This site on a type II toxin-antitoxin system mRNA interferase toxin (RelE/StbE family, Patescibacteria group) poses a problem of mixed chemistry. A helical surface rich in arginine and lysine also carries an aspartate and several phenylalanines, and beside it runs a short strand of valine and threonines. A binder has to accommodate charged, nonpolar and hydrogen-bonding groups close together, and compensate for the water that polar groups lose on burial.

Target sequence: MIVTTTRKFDKKFRKQSIQIKTAFKNRVEIFLKNSDDPILKIHRLSGKLRDLWSFNVTGDVRVVFDRSRREIAIFVDIGTHSELYS

Starting antibody Fv: VH: QITLKESGPTLVKPTQTLTLTCTVSGFSLTDYRVNWIRQPPGKALEWLGVITWFDITLYNAAFMSRLTITKDNSKNQVVLTMNNMDPVDTATYYCARESTIGDDEPFDYWGQGTLVTVSS VL: DIQMTQSPSSLSASVGDRVTITCKASQDIGNDLAWYQQKPGKAPKLLIYDATNRYTGVPDRFSGSGYGTDFTFTISSLQPEDIATYFCQQLYDYPLTFGQGTKLEIK

Binder residues are marked HC for the heavy chain or LC for the light chain, and are numbered sequentially along each chain rather than by an antibody scheme. Residues without a chain label belong to the target. Each variant is built on and compared with the baseline, the best design up to that point. All structures and outcomes are computational predictions for the interface, not measurements.

## Variant 1: HC G102D

HC G102D, in CDR-H3, is computed to be strongly unfavorable. The glycine has no consistent contact with the target, yet with aspartate the complex cannot be modelled reliably. Contacts do not explain this, although the loop may need the small size or backbone freedom of glycine. The starting design remains the baseline.

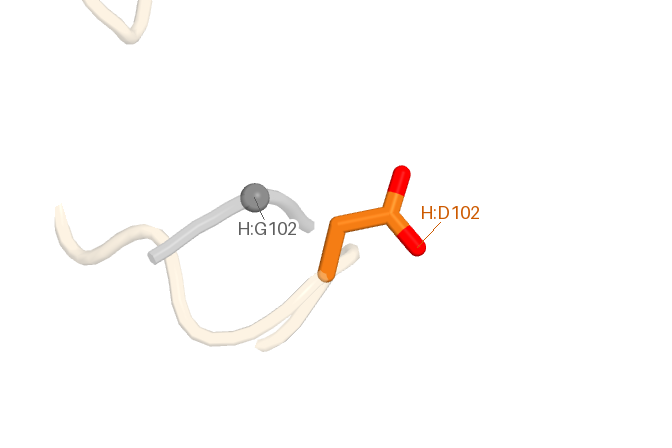
HC G102D laid onto the earlier pose, with no target residue near enough to draw; close-ups show old side chains in gray, new ones in orange and target residues in blue. Only one of the repeated predictions is pictured each time, with dashes for its possible hydrogen bonds; a bond that most other predictions lack is treated as absent in the text.

## Variant 2: HC L58T

The CDR-H2 replacement HC L58T is computed to be strongly favorable. Leucine rests against T4, whereas threonine hydrogen-bonds to T4 and T5, including the T5 backbone. A small hydroxyl-bearing side chain appears to suit this polar strand.

Other contacts shift too: HC I56 gains T4 and F24, HC F54 exchanges T5 and F9 for K25, and LC D93 loses its hydrogen bond to the R7 backbone. This variant becomes the baseline.

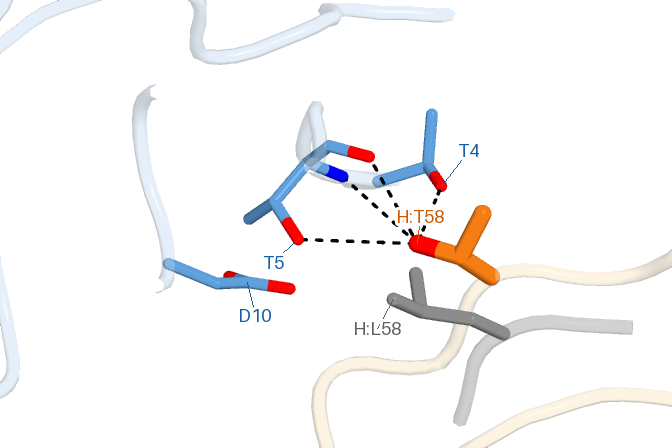
HC L58T with target residues T4, T5 and D10.

## Variant 3: HC W53F

HC W53F, also in CDR-H2, is computed to be neutral. Both rings lie against F13 and R14, suggesting that the smaller aromatic is sufficient here. The salt bridge from HC R33 to D10 disappears without an evident net cost. The baseline keeps tryptophan.

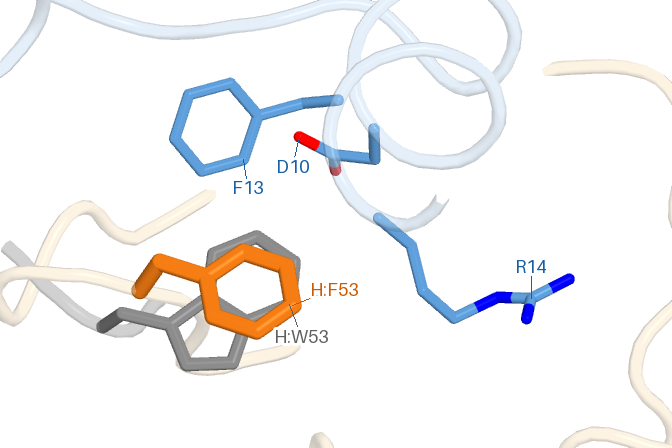
HC W53F beside target residues D10, F13 and R14.

## Variant 4: LC Y94A

In CDR-L3, LC Y94A is computed to be strongly unfavorable and is not kept. Tyrosine contacts T6 and R7 and hydrogen-bonds to D10, while the alanine variant yields no dependable binding arrangement. Removing the ring and hydroxyl together probably takes away an anchor at the start of the target helix.

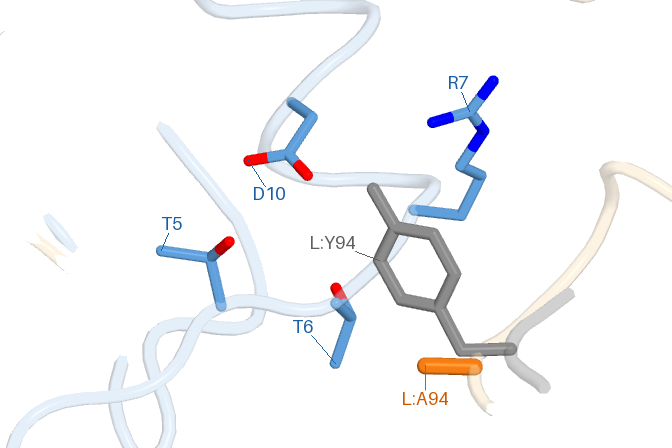
LC Y94A with target residues T5, T6, R7 and D10.

## Variant 5: HC E105N + LC Y94I + LC L96Q

Together, HC E105N + LC Y94I + LC L96Q are computed to be strongly unfavorable. In the baseline, HC E105 in CDR-H3 forms a salt bridge with R14, LC Y94 bonds to D10, and both join LC L96 in contacting R7. The variant's placement is too uncertain to assign new contacts, and no single replacement can be blamed. None is retained.

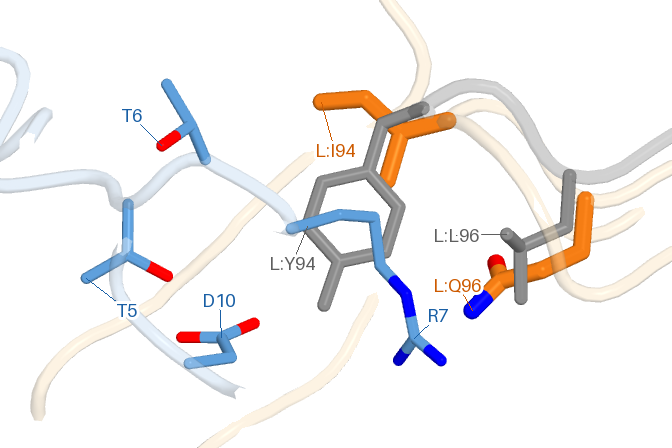
LC Y94I + LC L96Q with target residues T5, T6, R7 and D10.

## Variant 6: HC E105G

HC E105G is computed to be unfavorable. Glutamate lies along R14, pairs with its charge and makes a backbone hydrogen bond to R7, whereas glycine only grazes these arginines. Backbone hydrogen bonds from HC D103 and LC L91 to K11 also disappear, so the glutamate may help organize its surroundings. It stays in the baseline.

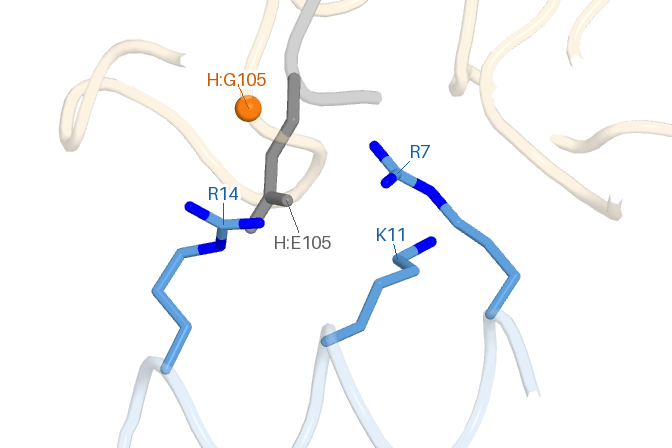
HC E105G among target residues R7, K11 and R14.

## Variant 7: LC Y92D

The effect of LC Y92D is computed to be negligible. Either side chain at this CDR-L3 position has only marginal contact with R7, and the added negative charge gains no salt bridge. The baseline is unchanged.

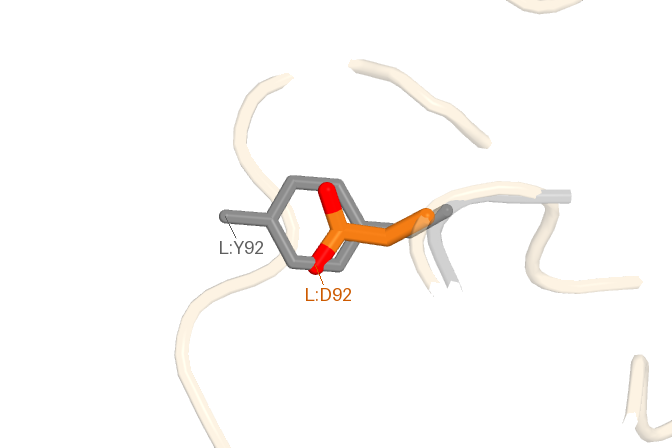
LC Y92D, with no target residue close enough to show.

## Variant 8: HC R33H

HC R33H, in CDR-H1, is computed to be strongly unfavorable and is set aside. Arginine sits against D10 and forms a salt bridge with it, despite the nearby positive charge of R7. Histidine holds no persistent target contact. Elsewhere, HC W53 loses R14, HC F54 loses K25, and HC E105 loses its backbone bond to R7. The penalty may reflect this wider disturbance, since variant 3 tolerates losing the salt bridge.

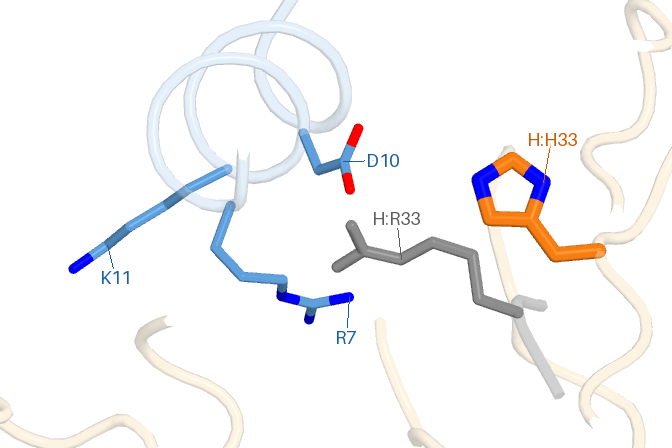
HC R33H with target residues R7, D10 and K11.

## Variant 9: HC W53F + HC D104S + LC D93E

The combination HC W53F + HC D104S + LC D93E is computed to be favorable and becomes the baseline. Each position keeps its contacts: HC F53 lies against F13 and R14, HC S104 bonds to R7 through its backbone, and LC E93 just brushes R7. Meanwhile, HC R33 trades its D10 salt bridge for a hydrogen bond to the D10 backbone.

These contacts do not readily explain the gain. HC W53F alone is neutral, which points to the other replacements or a joint effect.

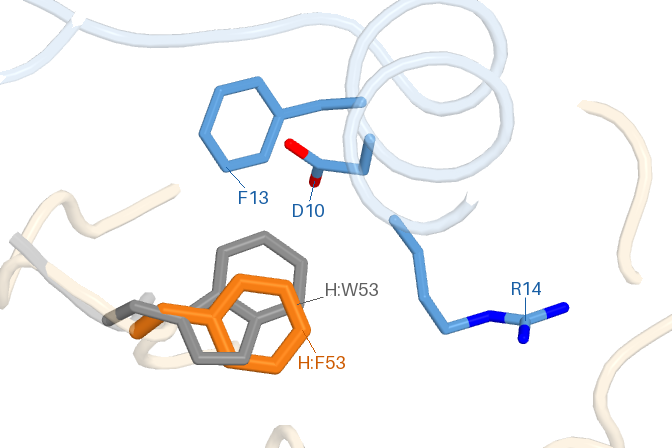
HC W53F in the combined variant, with target residues D10, F13 and R14.

## Variant 10: HC T58G + HC T100Y + HC E105Q

HC T58G + HC T100Y + HC E105Q is computed to be strongly unfavorable. Glycine gives up the hydrogen bonds to T4 and T5, while tyrosine in CDR-H3 contacts R14 as threonine does. Glutamine preserves the R7 backbone bond and R14 packing but lacks the salt bridge, and HC R33 loses its bond to the D10 backbone. The polar losses plausibly share the cost, and the baseline stands.

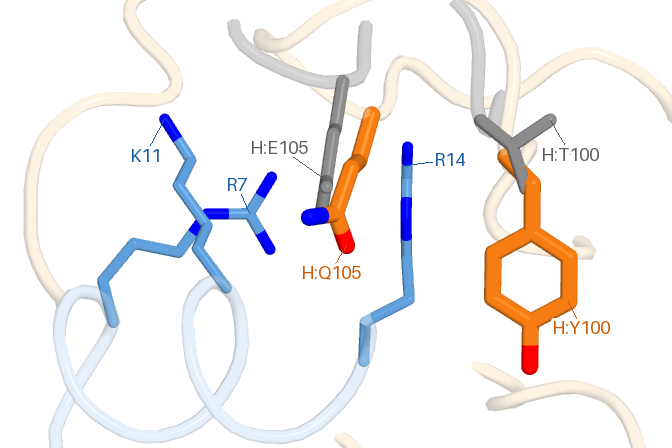
HC E105Q + HC T100Y with target residues R7, K11 and R14.

## Variant 11: LC L91E

The CDR-L3 replacement LC L91E is computed to be unfavorable. Backbone hydrogen bonds to R7 and K11 persist, so the contacts leave the result unexplained. One possibility is that the carboxylate sheds water without gaining a salt bridge in return. Leucine is retained.

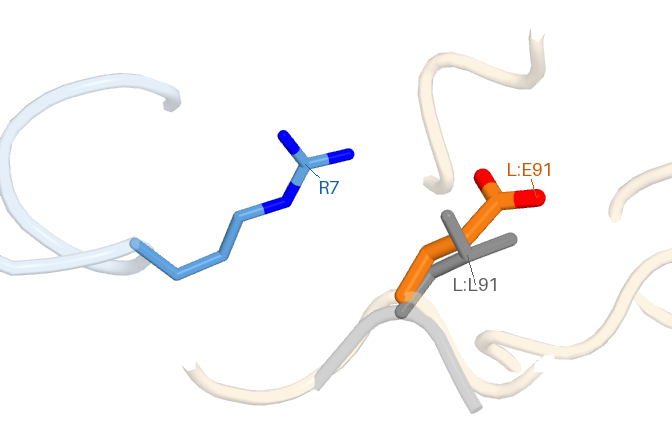
LC L91E beside target residue R7.

## Variant 12: HC D103E

HC D103E, in CDR-H3, is computed to be neutral. Either acid forms a salt bridge with K15 and a backbone hydrogen bond to K11. The flexible lysine can presumably accommodate the extra methylene group. Aspartate remains in the baseline.

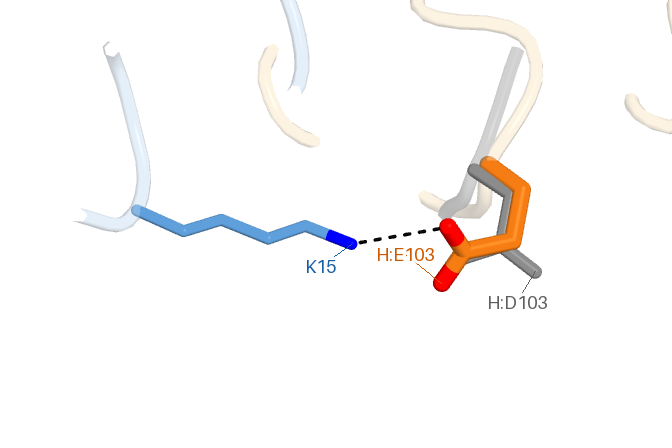
HC D103E beside target residue K15.

## Variant 13: HC E105R + LC E93D + LC Y94F

As a set, HC E105R + LC E93D + LC Y94F is computed to be strongly unfavorable and is not adopted. No trustworthy model of the complex emerges. Arginine reverses the charge that pairs with R14, phenylalanine lacks the hydroxyl for bonding to D10, and aspartate restores the starting residue at a peripheral position near R7. The first two are chemically the likelier causes, but neither is isolated.

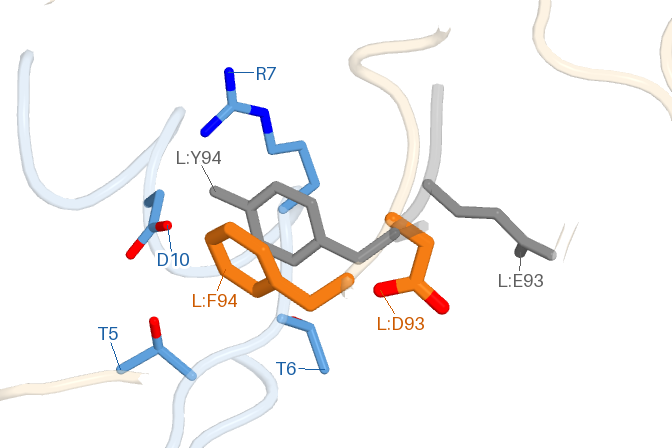
LC Y94F + LC E93D with target residues T5, T6, R7 and D10.

## Variant 14: HC T100G

HC T100G is computed to make essentially no difference. Threonine leans on R14 and glycine scarcely reaches it, suggesting that this packing contributes little. The baseline keeps threonine.

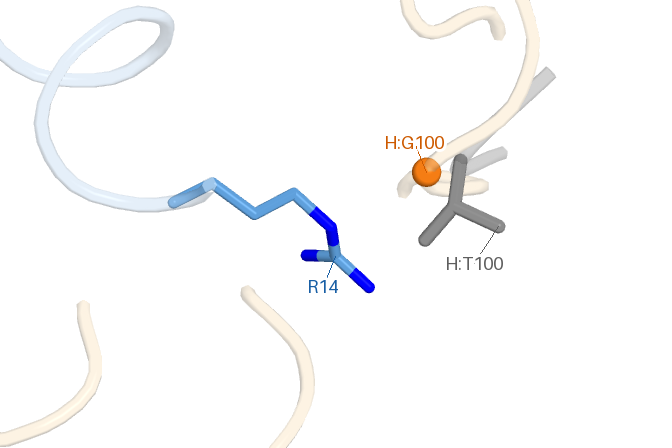
HC T100G beside target residue R14.

## Variant 15: HC S104E

In CDR-H3, HC S104E is computed to be unfavorable. The backbone bond to R7 survives, but HC T100 loses R14, HC T58 gains a hydrogen bond to T5, and HC R33 switches from the D10 backbone back to a salt bridge. These mixed shifts give no clear cause. A preference for a small, uncharged residue would fit both this result and variant 9. Serine stays.

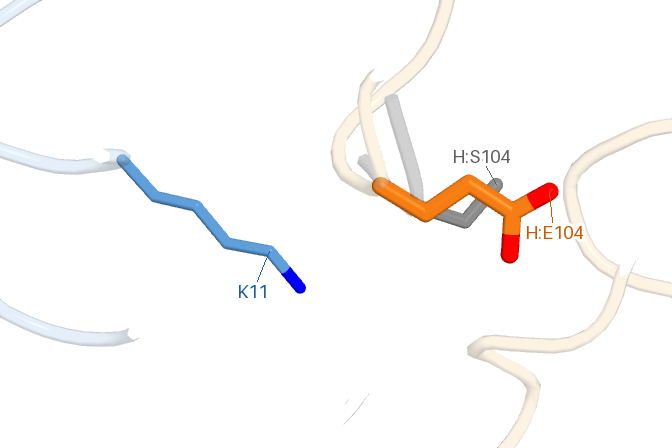
HC S104E beside target residue K11.

## Variant 16: HC F54Y + HC T58S + HC E105L

HC F54Y + HC T58S + HC E105L is computed to be unfavorable, leaving the baseline in place. Tyrosine keeps the contacts with F13, F24 and K25 and adds a hydrogen bond to the K21 backbone, while serine still bonds to T4 and T5. Leucine retains the backbone bond to R7 and lies against R7, K11 and R14, but cannot form the salt bridge.

HC D103 also loses its bond to K11, and HC R33 returns to charge pairing with D10. Losing the acid at HC 105 is a plausible cause, consistent with variant 6, though the three effects cannot be separated.

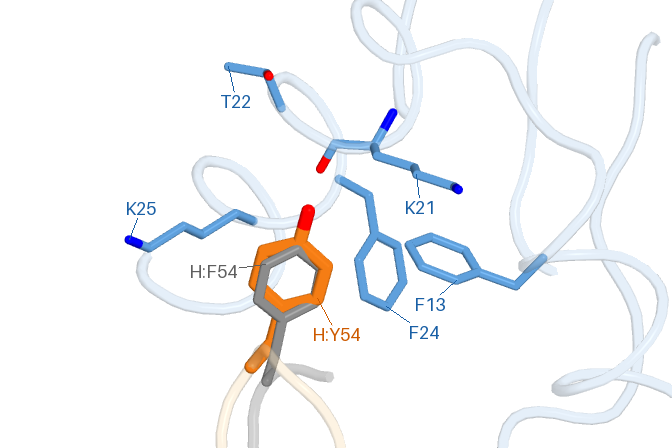
HC F54Y with target residues F13, K21, T22, F24 and K25.

## Variant 17: HC R33S

HC R33S is computed to be favorable and becomes the baseline. Arginine contacts D10 and bonds to its backbone, but places positive charge near R7 and R14. Serine makes only glancing contact with R14. Around it, HC D31 gains a backbone hydrogen bond to R14, HC F53 reaches K21, and HC F54 exchanges K25 for F9.

Relief of repulsion probably helps, but cannot be the whole explanation, because the largely uncharged histidine is strongly unfavorable on an earlier baseline. Serine's small size may let neighboring residues settle where a ring does not.

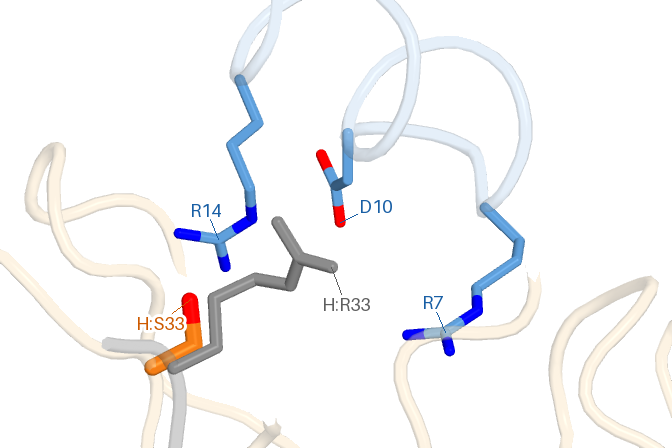
HC R33S with target residues R7, D10 and R14.

## Variant 18: HC T57N

The CDR-H2 replacement HC T57N is computed to be neutral. Both residues hydrogen-bond to T4 through their backbone, which likely explains the tolerance. Threonine is kept.

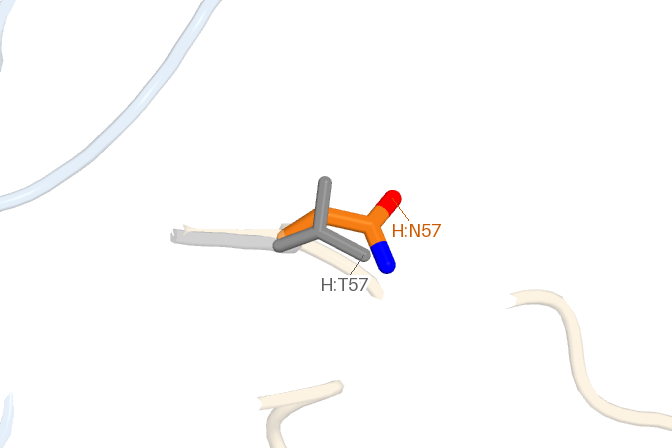
HC T57N, with no target residue near enough to draw.

## What the predictions favor

The best design overall is variant 17, which carries HC R33S + HC W53F + HC L58T + HC D104S + LC D93E. Relative to the starting design, it is computed to be strongly favorable.

Final sequence: VH: QITLKESGPTLVKPTQTLTLTCTVSGFSLTDYSVNWIRQPPGKALEWLGVITFFDITTYNAAFMSRLTITKDNSKNQVVLTMNNMDPVDTATYYCARESTIGDSEPFDYWGQGTLVTVSS VL: DIQMTQSPSSLSASVGDRVTITCKASQDIGNDLAWYQQKPGKAPKLLIYDATNRYTGVPDRFSGSGYGTDFTFTISSLQPEDIATYFCQQLYEYPLTFGQGTKLEIK

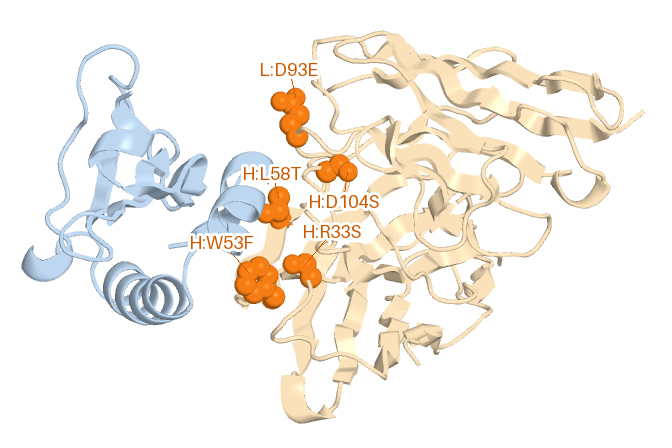
The whole final complex, with the target in pale blue, the binder in pale orange and side chains that differ from the start as orange spheres.

Along the target strand, the predictions favor a small hydrogen-bonding side chain at HC 58, with threonine the best supported. Beside it, aromatic residues at HC 53 and HC 54 and the aliphatic HC I56 cover the nonpolar surface of V3, F9, F13 and F24. At the start of the helix, the favored residue is LC Y94, which combines ring packing with a hydrogen bond to D10.

On the basic face, the preferred design places acids where they have direct partners: HC E105 with R14, HC D103 (or glutamate) with K15, HC E98 with R7, and LC D32 with K11. The last two are not varied, so their importance is inferred from contacts alone. Backbone hydrogen bonds from CDR-H3 and LC L91 further engage R7 and K11.

Negative charge is not favored everywhere, however. The predictions argue against aspartate in place of HC G102 and against glutamate at LC 91 or HC 104. They also disfavor removing the acid at HC 105 or the tyrosine at LC 94. At HC 33, close to R7 and R14, they favor small, neutral serine over arginine or histidine.